The starting design was a 118-residue nanobody against a methyltransferase type 11 domain-containing protein from Valsaceae, possibly just one domain of it.

Target: MANSRYVVEDSEEEWNHELPFDYIHLRLMFSCFSSYKSMVKKAFEHLRPGGWVEYQEFSLEVLGVDEYSQAALRDDPTAYQGWMNLMREGSLKLGRDIDVTPKLKDWLTEAGFVDVVEKRILVPISAWSSDPLEQELGRLHQENLYNAVEAVIKMFYAAGMTQEEVQKYIADYRNNLYDPRLKIYHPWVVVYGRKPYPGEGGNVQSETECGTEANGAKD

Starting nanobody: QVKLEESGGGLVQAGGSLRLSCAASGRDFFFYGAGWFRQTPGKERELVAAIFILFGAIHYADSVKGRFTISRDNAKSTVYLQMNSLKPEDTAVYYCAARGLFVPKAYWGPGTQVTVSS

Here is the predicted structure of the unmutated complex.
Amino acid sequence: MANSRYVVEDSEEEWNHELPFDYIHLRLMFSCFSSYKSMVKKAFEHLRPGGWVEYQEFSLEVLGVDEYSQAALRDDPTAYQGWMNLMREGSLKLGRDIDVTPKLKDWLTEAGFVDVVEKRILVPISAWSSDPLEQELGRLHQENLYNAVEAVIKMFYAAGMTQEEVQKYIADYRNNLYDPRLKIYHPWVVVYGRKPYPGEGGNVQSETECGTEANGAKD
Amino acid sequence: QVKLEESGGGLVQAGGSLRLSCAASGRDFFFYGAGWFRQTPGKERELVAAIFILFGAIHYADSVKGRFTISRDNAKSTVYLQMNSLKPEDTAVYYCAARGLFVPKAYWGPGTQVTVSS
């Protein structure tokens, strides 16, 4: 019997499939969801028992690997942490919080997923690493970051910046991307979980005097 | 521990094809990247192709673009390099490298010789 796999890259597409999925993969949520929690619930509903969901997102937290880089992230608003802060500020003013990675594990658990695992992959923002594979990933990501800043300028405007300020910021940000002294990781967060089989794991709480009596109503 | 082993090297005429395989022993779901490097005597090891689990990124050295294809089979914990239209300049020892999520440096295979005769 063939397994089915579904990749959802737009959370607002209608989910009208007749059969449950074996696996749902969600990736690159730079476009904001109106409710990320509801997407987790929808994935749970559309998975067959024993099926898996996986989310992949960049963290808004960035990490400097040495003292120079940590100081830049702290003190220079055009170092990469400042871009992440402006993006979040803008997204909040547009009615969405894009800082979802800290919440994904809890959201999966609340939706009923089990065997929930969170992994963090440290992606360099440039080719600063001496590890050959990490260096190449950093080179590729640097090109992505160079181009991506223009795709998110709405969030800078929403954060209160003028057009002149945005253009100046983008130029300074791009110069910092190519500063060889800046050694920065951009964490990529992977969270996945499994839909339990009927009766798995959930019966303990439902059988203790029934959770209805534990709801605190004294009669 | 992860161990890497290359296979598929050998002697081939110019214009021919070879497919290299790099198999990881044991099961490792969390490779974040893998690549093929090559080295000729007296030169430094150079990147040929890399494939990353992150956003499906693939990179090729300019000298092999359009001729080589890197791919991955996660179920088999194996990375492939399909080498077409081979040239004598492609003669080298080819090394597989892979990096796991929790390991600070790459694992390397022992290498496999590719020799392209004119």

Numbering is sequential along each chain, not an antibody scheme. All structures and binding outcomes here are model outputs, and none was measured.

The nanobody lay across a target helix and the neighboring strands. Its Phe52 in CDR2 covered helix residues Leu133, Glu136, Leu137 and Leu140, while framework Phe37 and Trp108 met target Pro132. In CDR3, Arg99 formed salt bridges with target Asp131 and Glu134, and Leu101 reached Lys119 and Ile121 on a target strand. This design was the first baseline, and any mutant that beat the baseline replaced it.

Gly35Ser/Lys105Gly changed a CDR1 glycine that grazed target Leu133 and a CDR3 lysine that grazed target Asp131. Against the baseline, predicted binding was far weaker. No reliable pose emerged, and such faint original contacts don't explain why.

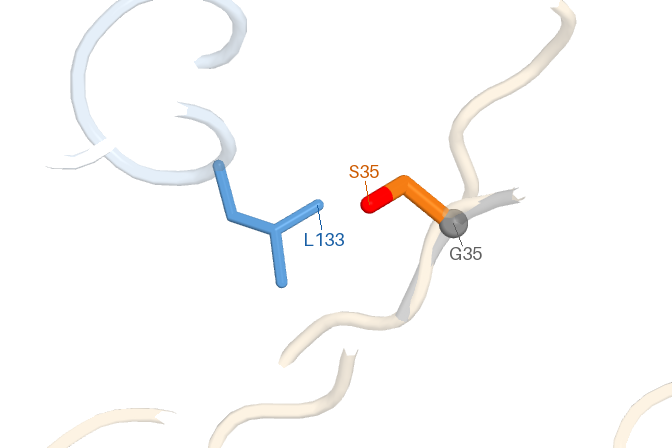
Gly35Ser near target Leu133, with the old side chain in gray, the new one in orange and target residues in blue. Each close-up shows one of several predicted models, with close polar atoms joined by dashes; the text goes by what most predictions agree on, which may be fewer bonds.

Tyr32Met/Ala34Gln replaced two CDR1 residues: a tyrosine resting on target Ile121 and Leu137, and an alanine just reaching Leu133. This variant was predicted to bind much worse. It had no dependable pose. A longer, polar glutamine may have fitted poorly near the leucine, but the edits weren't separated.

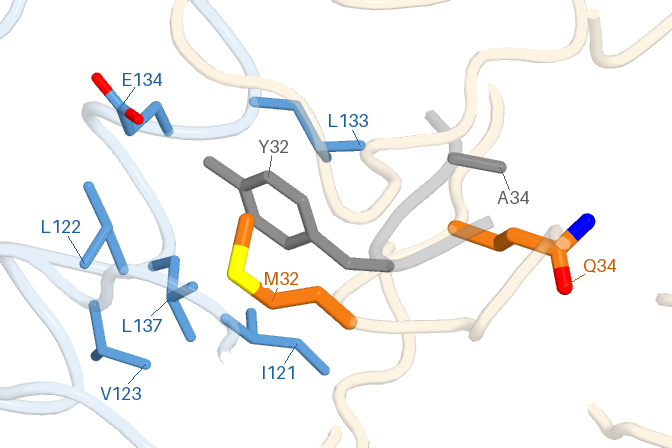
Tyr32Met/Ala34Gln with target Ile121, Leu133 and Leu137.

Tyr32Val/Leu101Ile changed the same tyrosine and the leucine lying against target Lys119 and Ile121. Computed binding was tighter, and this became the baseline. The pose shifted, with both new residues on target Ile121 and Ile101 also reaching Trp15. The nanobody's Arg99 lost its Asp131 salt bridge but hydrogen-bonded to the target's Leu122 backbone, and Pro104 gained contact with Leu122. Compact, branched side chains may have let the loops settle against the strand.

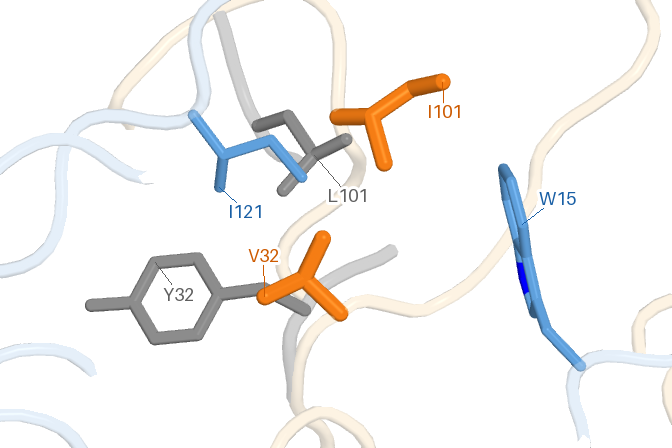
Tyr32Val/Leu101Ile with target Trp15 and Ile121.

Gly35Asn/Leu54Phe revisited the glycine near target Leu133 and enlarged a CDR2 leucine touching Trp188. The prediction was far weaker than the baseline. The model found no convincing pose. Both mutants that gave position 35 a side chain had now ended this way, hinting at limited room, though each carried another edit.

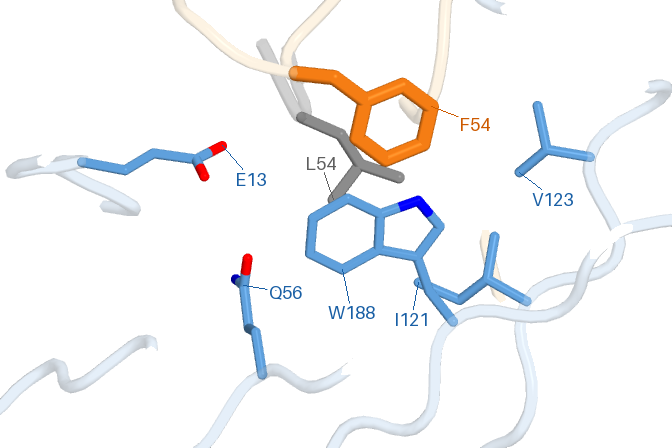
Leu54Phe with target Ile121, Val123 and Trp188.

Phe102Met/Pro104Leu altered CDR3, where the phenylalanine leaned on target Lys119 and the proline on Leu122 and Tyr185. This variant was predicted to bind about the same. Leu104 kept both contacts and Met102 had no steady partner, suggesting the aromatic ring had contributed little.

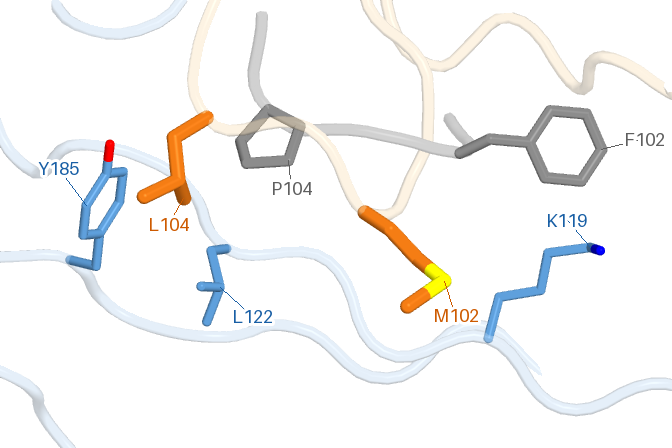
Phe102Met/Pro104Leu with target Lys119, Leu122 and Tyr185.

Phe55Gly/Ala97Leu removed a CDR2 ring touching target Phe58, His141, Asn144 and Trp188, and enlarged a CDR3 alanine on Leu133. Computed binding was much weaker. No pose was trustworthy. Losing so broad a contact could account for that, as could a poor fit for Leu97.

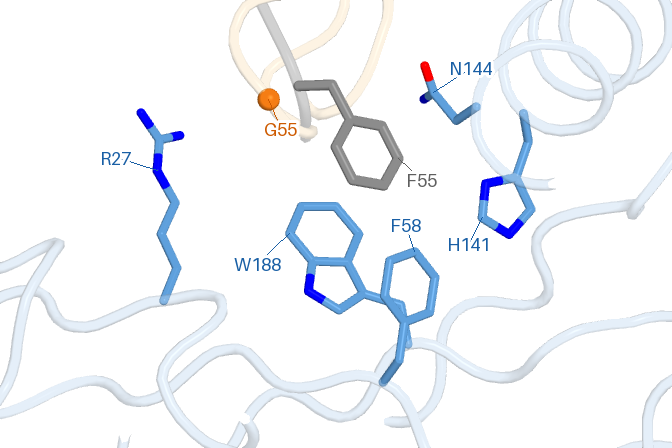
Phe55Gly with target Phe58, His141, Asn144 and Trp188.

Phe102Glu put an acid in place of the ring on target Lys119. Predicted binding was stronger than the baseline, so the edit was kept. Glu102 made no steady contact in this model, though attraction to the nearby lysine is a plausible reason for the gain.

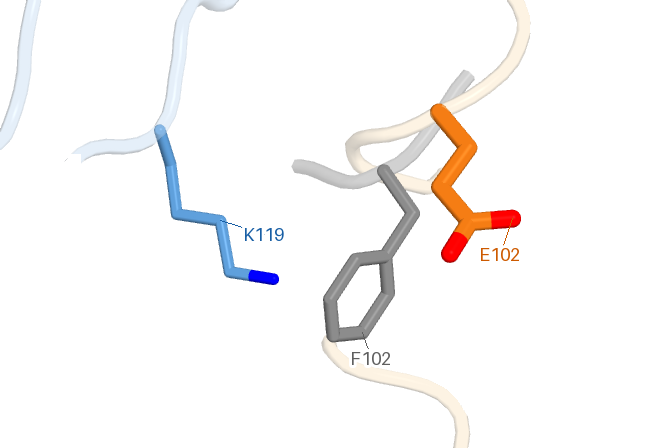
Phe102Glu beside target Lys119.

Val32His swapped the valine on target Ile121 for a polar ring. The variant was expected to bind essentially no differently. His32 still touched Ile121, while the nanobody's Phe55 traded target Asn144 for Val123 and Leu137. Either side chain apparently covered the isoleucine adequately.

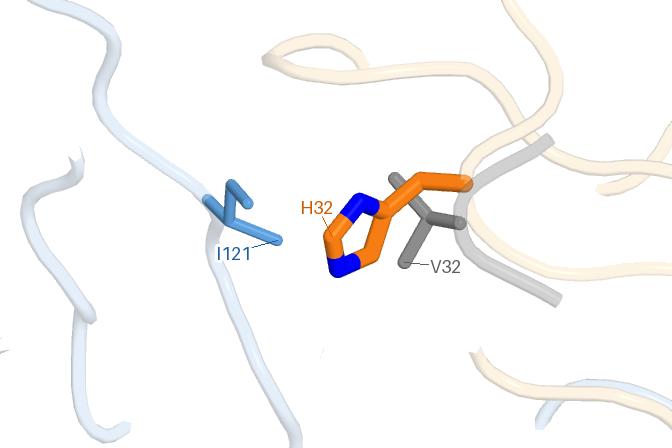
Val32His beside target Ile121.

Phe55Met/Ala57Phe changed the ring contacting target Phe58 and Asn144 and a CDR2 alanine on Leu140. Computed binding was about unaltered. Met55 lay against target Trp188 and Phe57 spanned Leu140 and Asn144, so the pair may simply have redistributed the hydrophobic coverage.

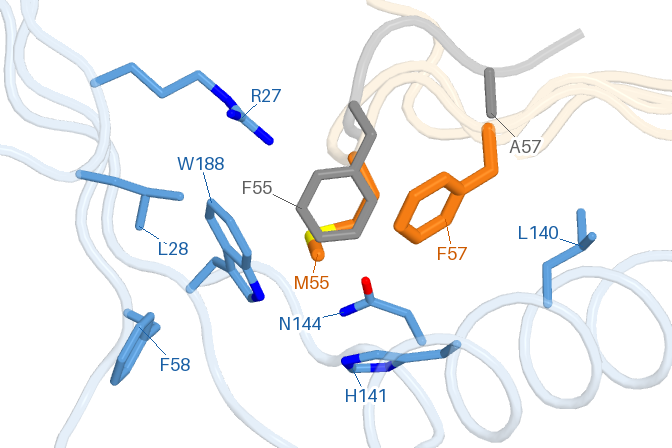
Phe55Met/Ala57Phe with target Phe58, Leu140, Asn144 and Trp188.

Ala97Lys lengthened the alanine on target Leu133 and added a charge. The prediction was roughly equivalent to the baseline. Lys97 kept that contact and formed a salt bridge with target Asp131. However, the pose moved and the nanobody's Pro104 and Ala106 lost target Leu122 and Leu133, respectively, perhaps cancelling any benefit.

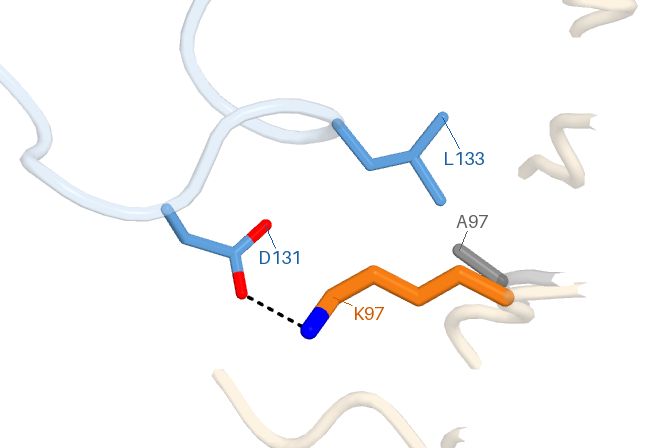
Ala97Lys with target Asp131 and Leu133.

Ile53Glu/Ala97Gly replaced a CDR2 isoleucine on target Trp188 and trimmed the alanine on Leu133. The variant was predicted to bind better and became the baseline. Glu53 had no steady partner and Gly97 only brushed Leu133. Elsewhere, the nanobody's Phe31 gained target Ile121, and Phe55 traded Asn144 for Val123 and Leu137. The benefit may have come indirectly through repacking, and neither edit can be credited alone.

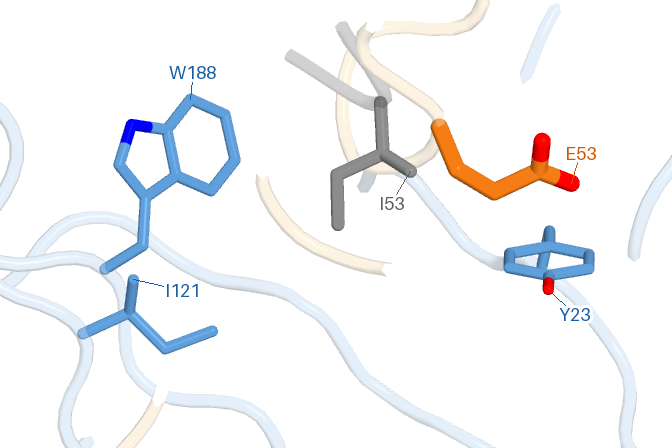
Ile53Glu with target Ile121 and Trp188.

Pro104Ile changed the proline resting on target Leu122 and Tyr185. Computed binding was weaker. Ile104 kept only Leu122. Since leucine had kept both contacts in a neutral mutant, the likelier problem was isoleucine's shape missing the tyrosine, rather than the loss of proline's rigidity.

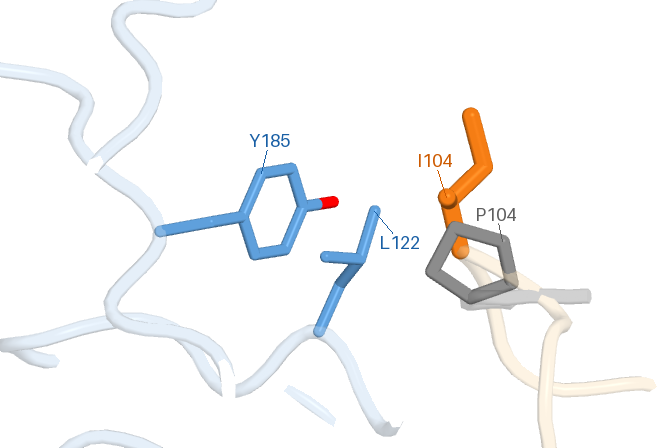
Pro104Ile with target Leu122 and Tyr185.

Gly33Ile/Leu54Ala enlarged a CDR1 glycine skimming target Leu133 and shortened the leucine on Trp188. Against the baseline, predicted binding was weaker. Ile33 reached target Leu133 and Leu137, and Ala54 still touched Trp188. But the nanobody's Phe31 and Val32 left Ile121 and its Phe55 left Trp188, so the new helix contact may have come at the strands' expense.

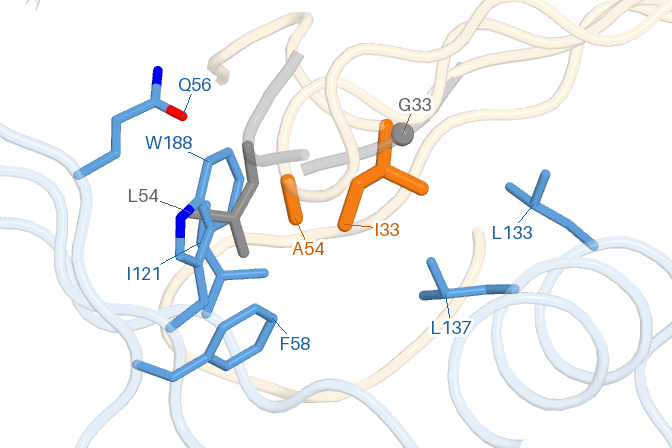
Gly33Ile/Leu54Ala with target Ile121, Leu133, Leu137 and Trp188.

Gly97Leu/Ile101Arg changed the glycine near target Leu133 and the isoleucine on Lys119 and Ile121. This variant was predicted to bind far worse. Leu97 met target Pro132 and Leu133, but Arg101 sat close to Lys119, and in the shifted pose the nanobody's Phe55 lost Leu140 and His141. Charge repulsion was a likely contributor, although Leu97 had now featured in two large losses.

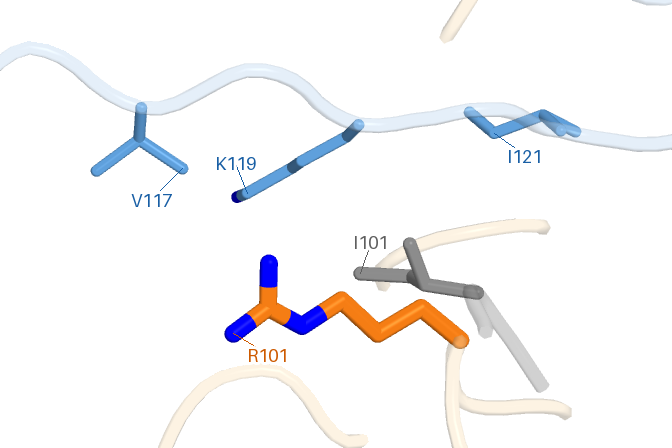
Ile101Arg with target Lys119 and Ile121.

Phe52Lys replaced the ring covering target Leu133, Glu136, Leu137 and Leu140. Computed binding was much weaker. Lys52 retained only Leu140, the pose shifted, and the nanobody's Phe31 and Phe55 also lost contacts. A flexible, charged chain apparently could not stand in for a broad ring on this leucine-rich face.

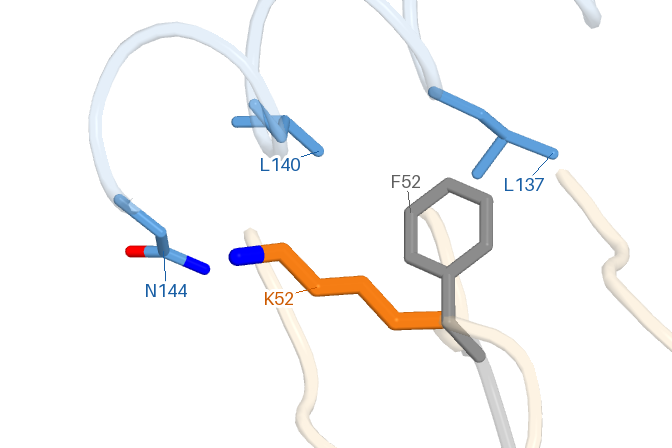
Phe52Lys with target Leu137, Leu140 and Asn144.

Phe30Asp changed a CDR1 residue that had no steady target contact. The prediction was about level with the baseline. Asp30 formed a salt bridge with target Lys119, while the nanobody's Phe31 came off Ile121. These may have offset each other, or a second acid near that lysine may have added little.

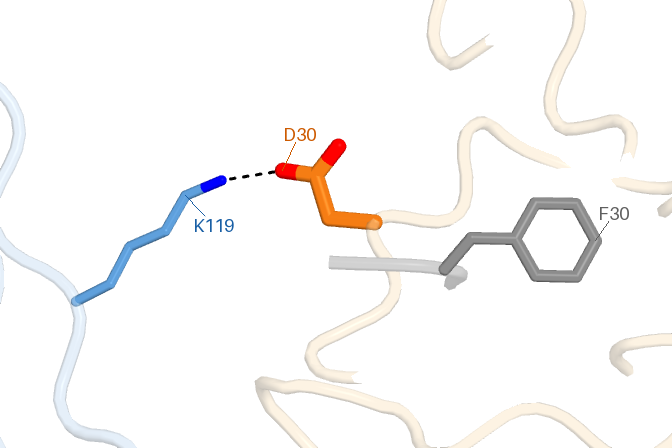
Phe30Asp beside target Lys119.

Val32His/Gly33Ile combined edits to the valine on target Ile121 and the glycine near Leu133. The variant was predicted to bind worse. His32 held Ile121 and Ile33 met both Leu133 and Leu137, but the nanobody's Phe31 lost Ile121, its Phe55 lost Val123 and Trp188, and its Glu53 approached the target's like-charged Glu54. Since Val32His alone had been neutral on an earlier baseline, bulk at position 33 was the likelier cause.

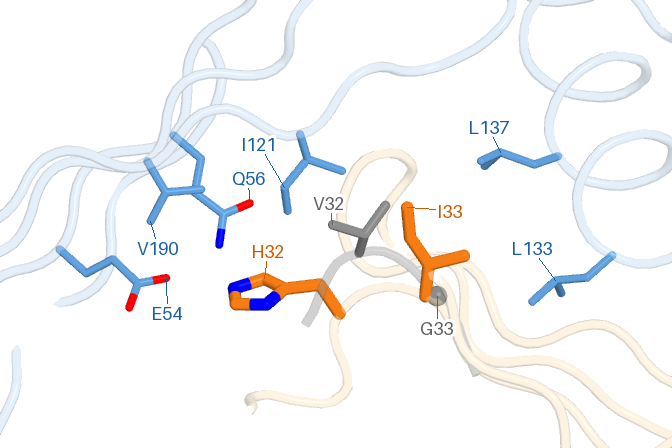
Val32His/Gly33Ile with target Glu54, Ile121, Leu133 and Leu137.

Val32His/Leu54Ala changed that valine along with the leucine on target Trp188. Computed binding was weaker. Both positions kept their partners and the nanobody's Glu53 hydrogen-bonded to target Gln56, but it again sat near Glu54, and Phe31 and Phe55 lost the same contacts. Leu54 may have helped position its neighbors, though His32 could also have mattered on this baseline.

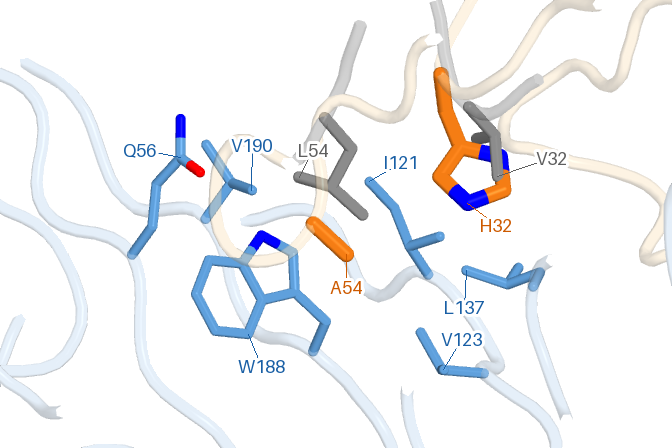
Val32His/Leu54Ala with target Gln56, Ile121, Val123 and Trp188.

The best design overall carried Tyr32Val/Ile53Glu/Ala97Gly/Leu101Ile/Phe102Glu. It was predicted to bind far better than the start, with a confidently modelled interface in which Glu102 did form a salt bridge with target Lys119.

Final nanobody: QVKLEESGGGLVQAGGSLRLSCAASGRDFFFVGAGWFRQTPGKERELVAAIFELFGAIHYADSVKGRFTISRDNAKSTVYLQMNSLKPEDTAVYYCGARGIEVPKAYWGPGTQVTVSS

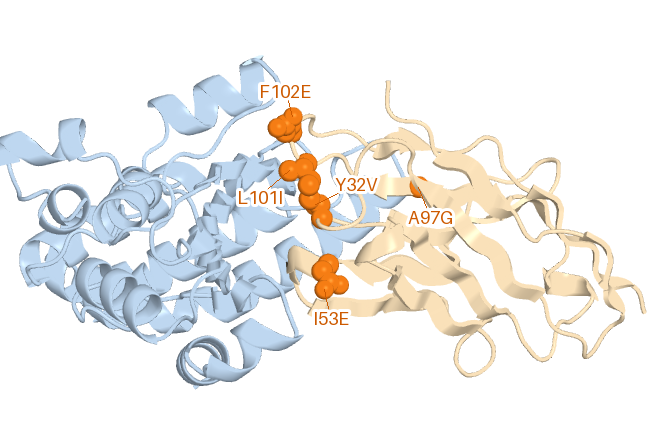
The final complex, with the target in pale blue, the nanobody in pale orange and side chains that differ from the start as orange spheres.

For this target, the predictions favored hydrophobic coverage of both helix and strands. On the helix, that meant an aromatic ring at nanobody position 52 over target Leu133, Leu137 and Leu140, with framework Phe37 and Trp108 around Pro132. On the strands, it meant nanobody Val32 and Ile101 on target Ile121, Leu54 on Trp188, and a side chain at 104 reaching both Leu122 and Tyr185. A large hydrophobic residue at 55 linked the two surfaces.

The favored polar arrangement put an acid at nanobody position 102 near target Lys119, and retained Arg99 against target Glu134 and His59 against Glu136. Glu53 and Gly97 helped as a pair.

The predictions argued against lysine at nanobody position 52 and isoleucine at 104. With less certainty, because these edits came in pairs, they also disfavored positive charge at 101, added bulk at 33 to 35, leucine at 97, glycine at 55, and alanine or phenylalanine at 54. New salt bridges brought no predicted gain when existing packing was lost along the way.